Target: Glutaredoxin domain-containing protein, from Chloroflexota.

Target sequence: MINETLEPIIMYKSTTCPHSWSVERWLKSKNINTTFINIDKEPGARAVVQSLNNGYASVPTLIFPDGTQLTEPSFRQLRHKLGIQSPTLSQRLKGLFGR

Starting antibody Fv, VH (prefix H:) and VL (prefix L:), each numbered sequentially along its chain: VH: EVKLVESGGGLVKPGGSLKLSCTASGITSNKLEMSWVRQIPEKRLEWVASILLNVEINYPDSVKGRFTISRDNVRNILYLQMSSLRSEDTALYYCARGFFMYYWGQGTLVTVSS VL: DIVMTQAAFSNPVTLGTSASISCRSTKSVLSSSGENRLYWYLQKPGQSPQLLIYQASNRASGVPDRFSSSGSGTDFTLRISRVEAEDVGVYYCAQSLEGLWTFGGGTKLEIK

The predicted pose of the binder on its target:
Amino acid sequence: MINETLEPIIMYKSTTCPHSWSVERWLKSKNINTTFINIDKEPGARAVVQSLNNGYASVPTLIFPDGTQLTEPSFRQLRHKLGIQSPTLSQRLKGLFGR
Amino acid sequence: EVKLVESGGGLVKPGGSLKLSCTASGITSNKLEMSWVRQIPEKRLEWVASILLNVEINYPDSVKGRFTISRDNVRNILYLQMSSLRSEDTALYYCARGFFMYYWGQGTLVTVSS
Amino acid sequence: DIVMTQAAFSNPVTLGTSASISCRSTKSVLSSSGENRLYWYLQKPGQSPQLLIYQASNRASGVPDRFSSSGSGTDFTLRISRVEAEDVGVYYCAQSLEGLWTFGGGTKLEIK
């Protein structure tokens, strides 16, 4: 679903955020092309994240190639967004309706 | 398919002004970096402006104070307002999108000549 | 400003052999996040630039695996194995450290 664009995922992180560390490790373990931006180290990055998140410097914040955003995502949200487990549209619809 | 189309180029006298536009189709997000890059034929590429979310706006010293990048998110249009134009601003002006400039238009020609 | 330097011409290469294109920066292009902010673009005759390599070593989608890049800090090399006729054009390196882009002067790939 994300393979139609050329740009990798952009992930904003902070130096001491455990959630950022776990998401970063997970993305790398899945060989998912991601560029990381540390808001504690790169000038202007904190303001970008605050603009994305209604004033809050919430991390991790991911911008996907289709331009959608996930902020402080669960791994379930990440798998769903990335199509990991490769569900077809039919499988996704069955999951939605079977609940 | 992503398609970027520049417009607004033309002939202008030194000291004049010109506003370039770039329309985009097939890309829906205003959360990606947008840039202007210019090129004199058979010469190097020169970056002239970038914008991200109106909070990260950058220019090289060569155009700072004379050029203003802006955008209309509703219409998905990127602008470059150029003023105090000089002959060395004569170039083909490309718009580009993405943090790595991976989408490019075909360019619009600006000629600054007496 | 970080200046990116490339030779204007590659050594001419025979089709099917390898070519290397060098790029040098006046300062390290390694970001505070630990990523090299270094890119390679190809401009084929009459066309807009197209991205080949981002972050010094990653191929853009659709770029053949015969294109590769290596290096760090200030010295970078684009390598093209098995050069083909459609590889003709000008190769630019660029850096984007702190949101300020500079491009190299371009290296024209010559075949023969």

All structures and binding changes here were computed by a structure prediction model, and nothing was measured in the lab.

## L:S32T + L:S33P

This mutant joined two neighboring substitutions in CDR-L1, L:S32T and L:S33P, and is expected to be a much weaker binder than the starting design, which remained the running best. L:S32 had packed against target K41. L:S33 had done more, with side-chain hydrogen bonds to the backbone of N38 and to E42. The model could not place the mutant dependably, so its new contacts are unknown. A likely factor is that proline has no hydroxyl and cannot replace the hydrogen bonds of L:S33, though the pair was not separated.

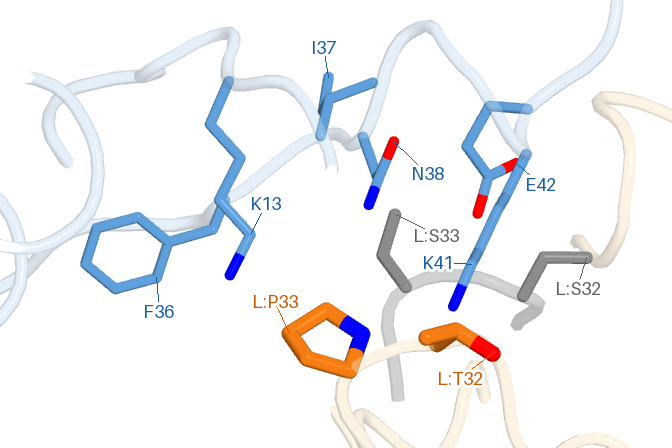
L:S32T and L:S33P in CDR-L1 near target residues N38, K41 and E42, with the old side chains in gray, the new ones in orange and the target in blue. These views use one predicted model apiece and draw its polar contacts as dashes; only those that persist from model to model count as bonds in the text.

## H:S29Q + H:Y103V

H:S29Q in CDR-H1 and H:Y103V in CDR-H3 together left predicted affinity essentially unchanged, and neither was carried forward. H:S29 had hydrogen-bonded to the backbone of target G67 and packed on it. H:Q29 lost that hydrogen bond but lay against both G67 and T68. H:Y103 had only grazed L6, and H:V103 made no steady contact. Elsewhere, H:L32 picked up packing on I63. Small losses and gains probably offset each other, as one would expect at the rim of an interface.

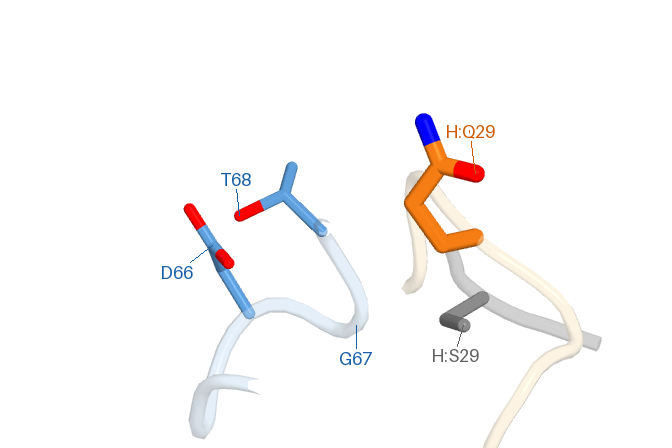
H:S29Q in CDR-H1 beside target residues D66, G67 and T68.

## H:S29Y + L:Q55S

The next mutant put a large aromatic at the same heavy-chain position, H:S29Y, and shortened a CDR-L2 side chain with L:Q55S. It is predicted to bind about as well as the running best, which was kept. H:Y29 made no steady contact with the target, so the hydrogen bond and packing of H:S29 on G67 were lost. L:Q55 had packed on T35, and the shorter L:S55 scarcely reached it. H:Y103 gained a hydrogen bond to the backbone of T5, which may have made up for part of this.

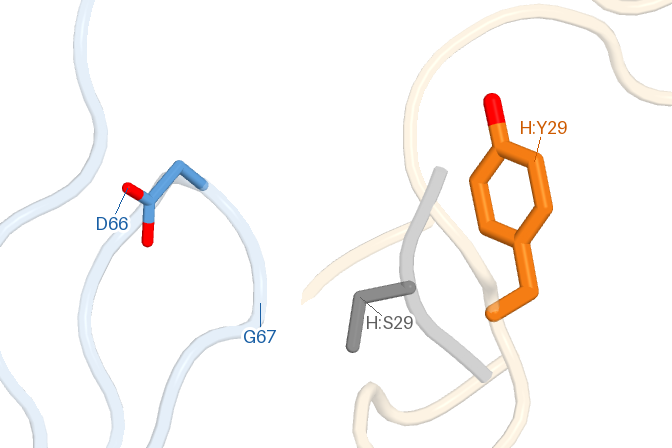
H:S29Y in CDR-H1 beside target residues D66 and G67.

## L:S33R + L:Y54W

L:S33R in CDR-L1 was combined with L:Y54W, a framework position next to CDR-L2. Predicted affinity is much lower, and both substitutions were dropped. In the running best, L:S33 bonded to E42 and to the backbone of N38, while L:Y54 packed on P8 and hydrogen-bonded to N33. No dependable pose came back for the mutant. Arginine's positive charge might have been expected to suit acidic E42, so the poor result hints that size matters more at L:33, although L:Y54W may share the blame.

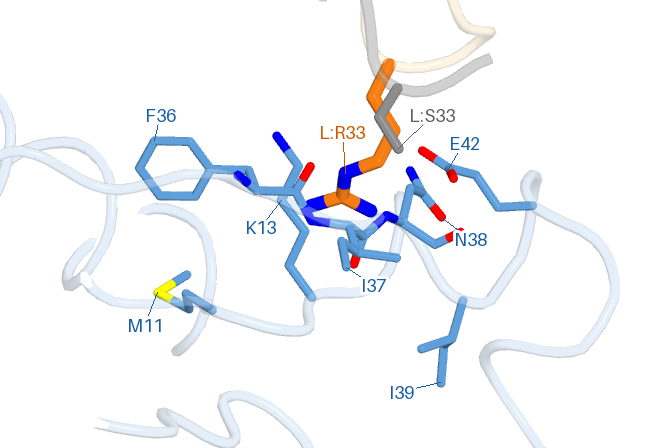
L:S33R laid onto the earlier design's pose, near target residues N38, I39 and E42.

## L:R37I + L:S61N

With L:R37I in CDR-L1 and L:S61N in CDR-L2, the mutant is expected to be a much weaker binder, and the running best did not change. L:R37 had formed a salt bridge with target E42, while L:S61 had packed on L6. The model was not confident where the altered antibody would sit. Isoleucine carries no charge and cannot form a salt bridge, which is the plainest candidate for the loss. The contribution of L:S61N cannot be separated from it.

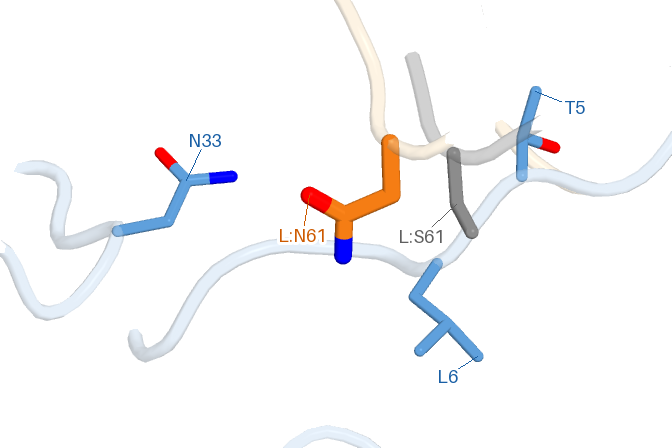
L:S61N in CDR-L2 near target residues T5, L6 and N33.

## H:G98Y + L:S33Y

Two tyrosines were introduced, H:G98Y in CDR-H3 and L:S33Y in CDR-L1. Together they are predicted to impair binding severely, so the running best stood. H:G98 had only brushed E7, whereas L:S33 held its hydrogen bonds to E42 and the N38 backbone. Again the mutant had no trustworthy placement. Both substitutions add a bulky ring where the side chain had been tiny or absent, and crowding is a reasonable inference at either site.

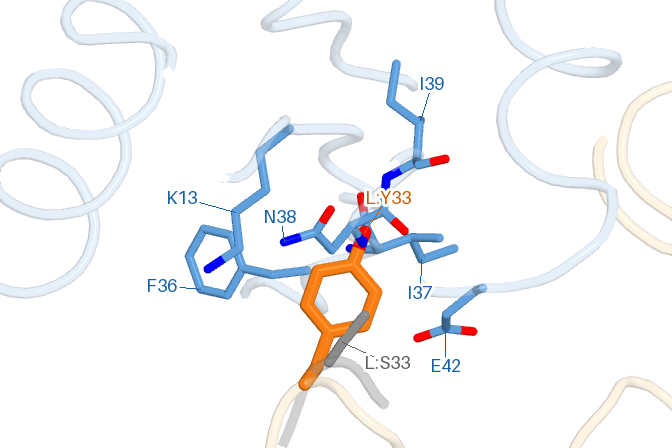
L:S33Y laid onto the earlier design's pose, near target residues N38, I39 and E42.

## H:F99D + L:Y54G

H:F99D in CDR-H3 and L:Y54G in the light-chain framework gave a mutant whose predicted affinity is far lower; neither was kept. H:F99 had packed on I10, a hydrophobic residue in a target strand. L:Y54 had contributed packing on P8 and a hydrogen bond to N33. The mutant's pose was too uncertain to read. A charged aspartate is poorly suited to a greasy surface such as I10, and that may account for much of the drop, but glycine at L:54 also removed a whole side chain.

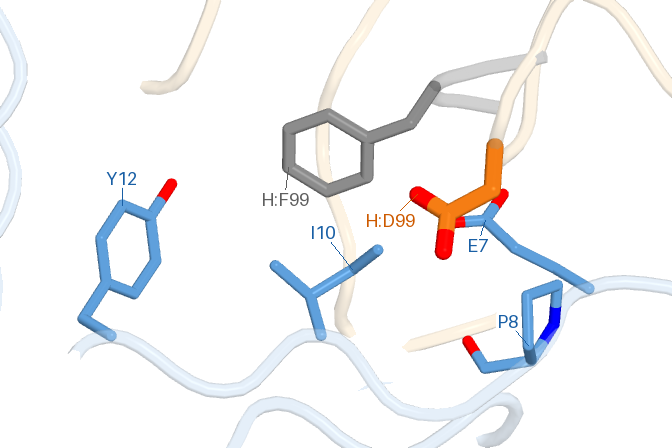
H:F99D laid onto the earlier design's pose, near target residues E7, P8, I10 and Y12.

## H:K31I + L:S33Q

H:K31I in CDR-H1 and L:S33Q in CDR-L1 made for a weaker expected binder, and the running best was retained. H:K31 had packed on L52 and I63 while hydrogen-bonding to Q69. L:S33 had its usual bonds to E42 and the N38 backbone. The new contacts could not be read with confidence. Isoleucine could still suit L52 and I63 but cannot hydrogen-bond to Q69 through its side chain, and glutamine is larger than the serine it replaced. Either change could have contributed.

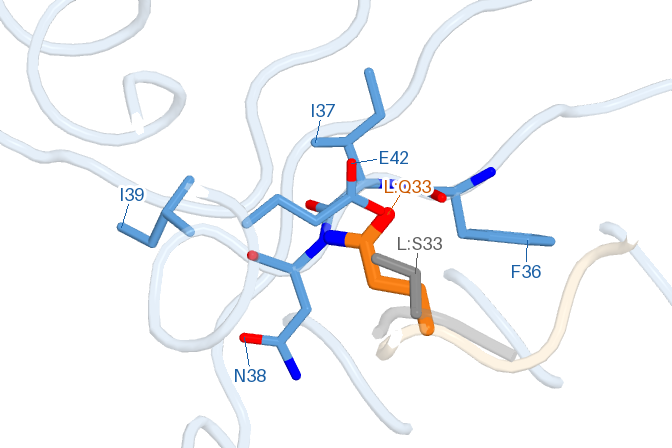
L:S33Q laid onto the earlier design's pose, near target residues N38, I39 and E42.

## H:L53V + H:Y102A

H:L53V in CDR-H2 was paired with H:Y102A in CDR-H3. This mutant is predicted to be a much stronger binder and became the running best, with both substitutions carried forward. H:L53 had packed on L52 alone; H:V53 packed on V48 as well. H:Y102 had packed on L6 and E7 and hydrogen-bonded to E7. H:A102 kept the packing but lost that side-chain bond, while neighboring H:Y103 now packed on L6. The smaller alanine may have made room for H:Y103, but the data do not show which substitution mattered more.

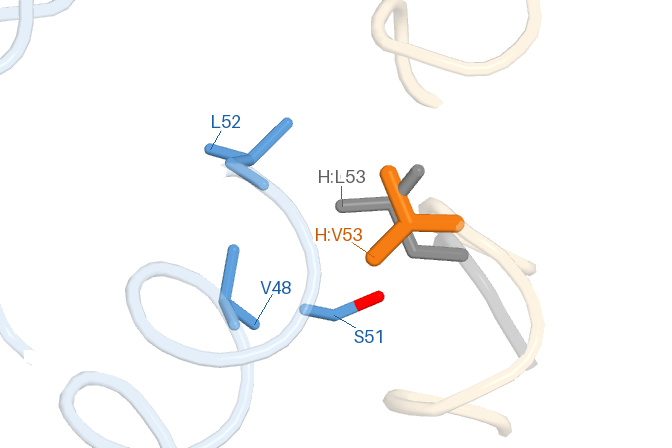
H:L53V in CDR-H2 near target residues V48, S51 and L52.

## L:S32T + L:R37Y

Built on the new running best, L:S32T and L:R37Y in CDR-L1 lowered predicted affinity, and they were not adopted. L:T32 kept both contacts of L:S32, a hydrogen bond to the K41 backbone and packing on K41. L:R37 had bridged to E42 and bonded to the F36 backbone; L:Y37 kept only E42, through a hydrogen bond and packing. L:S31 and L:S33 gained bonds to E42, but L:E35 lost its bond to the F36 backbone and H:I27 its packing on D66. Losing arginine's charge opposite E42 is the likeliest reason.

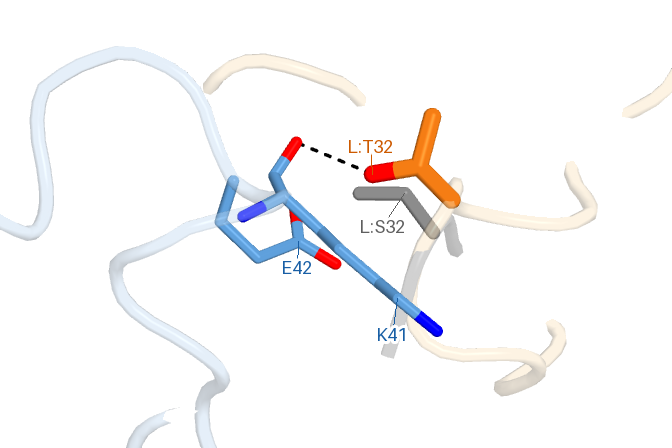
L:S32T in CDR-L1 beside target residues K41 and E42.

## H:G98D + L:Y54F

H:G98D in CDR-H3 and L:Y54F in the framework are together expected to weaken binding greatly, leaving the running best in place. H:G98 scarcely met E7, and L:Y54 packed on and hydrogen-bonded to N33. The model gave no reliable pose. Aspartate near E7 would set two negative charges close together, a plausible source of trouble. Phenylalanine, lacking a hydroxyl, could not keep the bond to N33, so the two effects remain tangled.

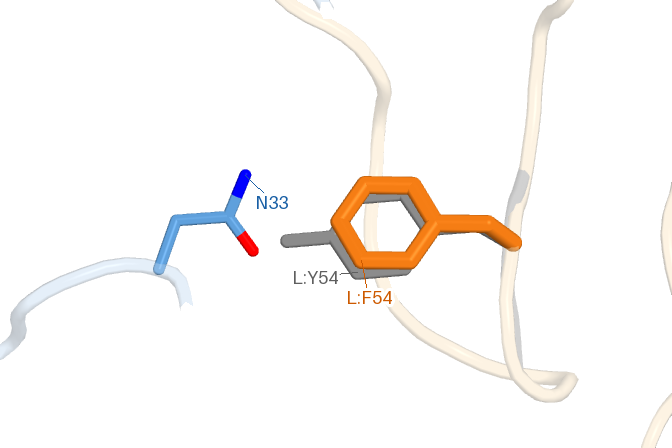
L:Y54F laid onto the earlier design's pose, beside target residue N33.

## H:K31T + H:F100M

For H:K31T in CDR-H1 with H:F100M in CDR-H3, predicted affinity is lower, and the running best held. H:T31 still packed on L52 and I63 and bonded to the G67 backbone, but it lost the hydrogen bond to Q69. H:M100 kept the packing of H:F100 on P8 and T35, and added packing on E7 and a bond from its own backbone to E7. The contact list therefore does not fully explain the result; threonine's shorter reach toward Q69 is one possible cause.

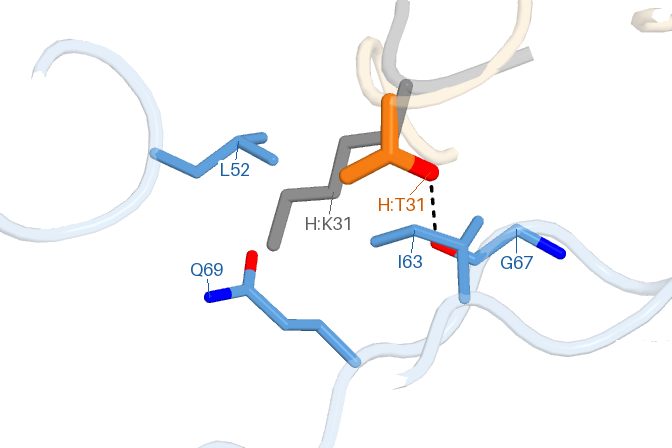
H:K31T in CDR-H1 near target residues L52, I63, G67 and Q69.

## H:S29F + H:L52F

Two phenylalanines, H:S29F in CDR-H1 and H:L52F in CDR-H2, produced a mutant predicted to bind far less well, and both were set aside. H:F29 lost the contacts of H:S29 with G67. H:F52 kept the packing on V48 and added I63, yet H:V53 and H:V55 both came away from V48, and H:K31 exchanged I63 for G67. L:S33 gained a backbone bond to E42. The larger ring at H:52 probably pushed its neighbors aside, though the pair was not tested separately.

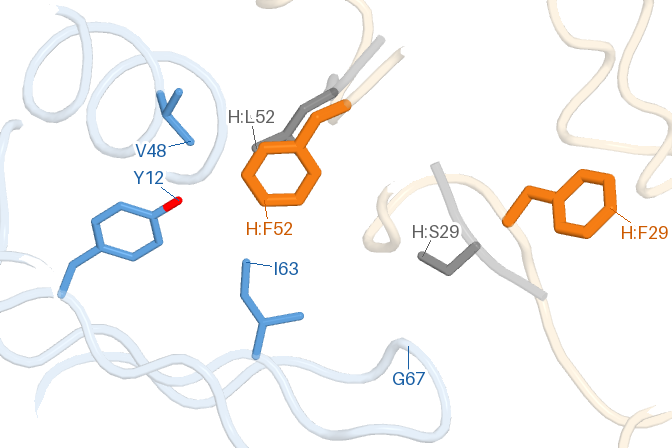
H:S29F and H:L52F near target residues Y12, V48, I63 and G67.

## H:K31R + L:Y54V

H:K31R in CDR-H1, together with L:Y54V in the framework, is predicted to improve binding clearly. Both were carried into a new running best. H:R31 kept the packing on L52 and I63 and the hydrogen bond to Q69, then added packing on Q69 and a bond to the G67 backbone. L:V54 gave up the N33 contacts and touched nothing steadily. H:F99 gained packing on P8, and L:Q55 a bond to the T34 backbone. Arginine's longer, multiply bonding side chain fits the gain, but the part played by L:Y54V is unresolved.

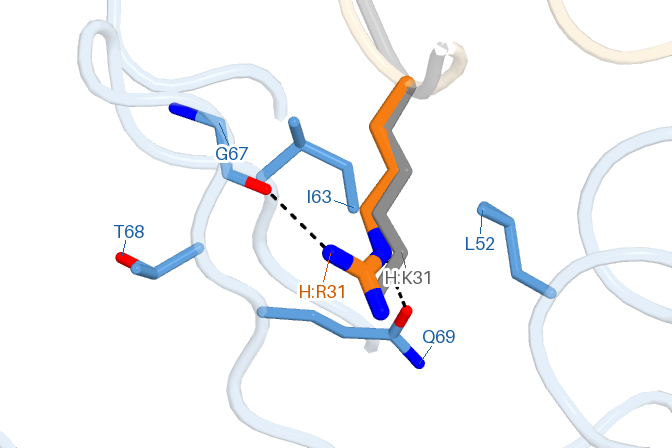
H:K31R in CDR-H1 near target residues L52, I63, G67 and Q69.

## H:S29L + L:S32Y

H:S29L in CDR-H1 and L:S32Y in CDR-L1 made no real difference to predicted affinity, and the running best was left as it stood. H:L29 lost the packing of H:S29 on G67. L:Y32 still packed on K41 and reached P43, but no longer bonded to the K41 backbone. L:S33 gained a backbone bond to E42, while L:Q55 lost its bond to the T34 backbone. Extra packing from the larger tyrosine may have balanced the lost hydrogen bonds.

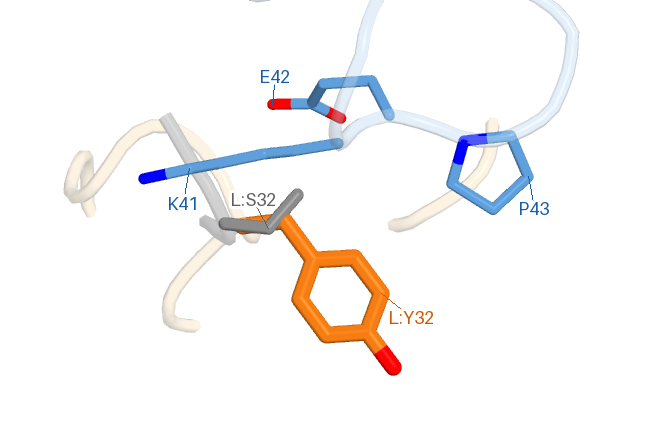
L:S32Y in CDR-L1 near target residues K41, E42 and P43.

## The overall best

The best design carries H:K31R, H:L53V, H:Y102A and L:Y54V, and is predicted to be a much stronger binder than the starting antibody.

Final sequence: VH: EVKLVESGGGLVKPGGSLKLSCTASGITSNRLEMSWVRQIPEKRLEWVASILVNVEINYPDSVKGRFTISRDNVRNILYLQMSSLRSEDTALYYCARGFFMAYWGQGTLVTVSS VL: DIVMTQAAFSNPVTLGTSASISCRSTKSVLSSSGENRLYWYLQKPGQSPQLLIVQASNRASGVPDRFSSSGSGTDFTLRISRVEAEDVGVYYCAQSLEGLWTFGGGTKLEIK

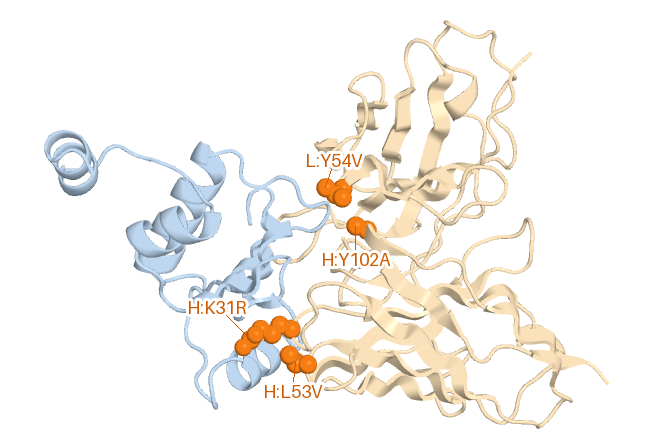
The whole final complex, with the target in pale blue, the binder in pale orange and the side chains that differ from the start as orange spheres.

## What this target wants from a binder

The predictions favor a long, positively charged side chain at H:31, which can lie along L52 and I63 and still bond to Q69. Arginine did best; isoleucine and threonine fared worse, always alongside another change. Around V48, S51 and L52, they favor compact aliphatic residues at H:52, H:53 and H:55, and caution against a large ring at H:52.

In CDR-H3, H:F99 sits on P8, I10, T35 and I37, where a hydrophobic aromatic looks suitable and a charge risky. H:F100 packs on E7 and P8, and methionine there came with a loss. A small residue at H:102 is compatible with strong predicted binding. Glycine seems the safest choice at H:98, since tyrosine and aspartate both appeared in much weaker mutants.

On the light chain, the predictions favor serine at L:33, small and able to bond to E42 and the N38 backbone; proline, arginine, tyrosine and glutamine all coincided with losses. They also favor arginine at L:37, whose charge answers E42. L:E35, never varied, bonds to the F36 backbone and is sensibly kept.

Other positions are more forgiving or less clear. H:29 accepted glutamine, tyrosine and leucine with little change, so it offers little leverage. At L:54, valine was part of an improvement, while tryptophan, glycine and phenylalanine came with large losses beside other risky substitutions, so no firm rule follows. Above all, the predictions advise against bulk at tight positions and against giving up the charged and polar contacts to E42 and Q69.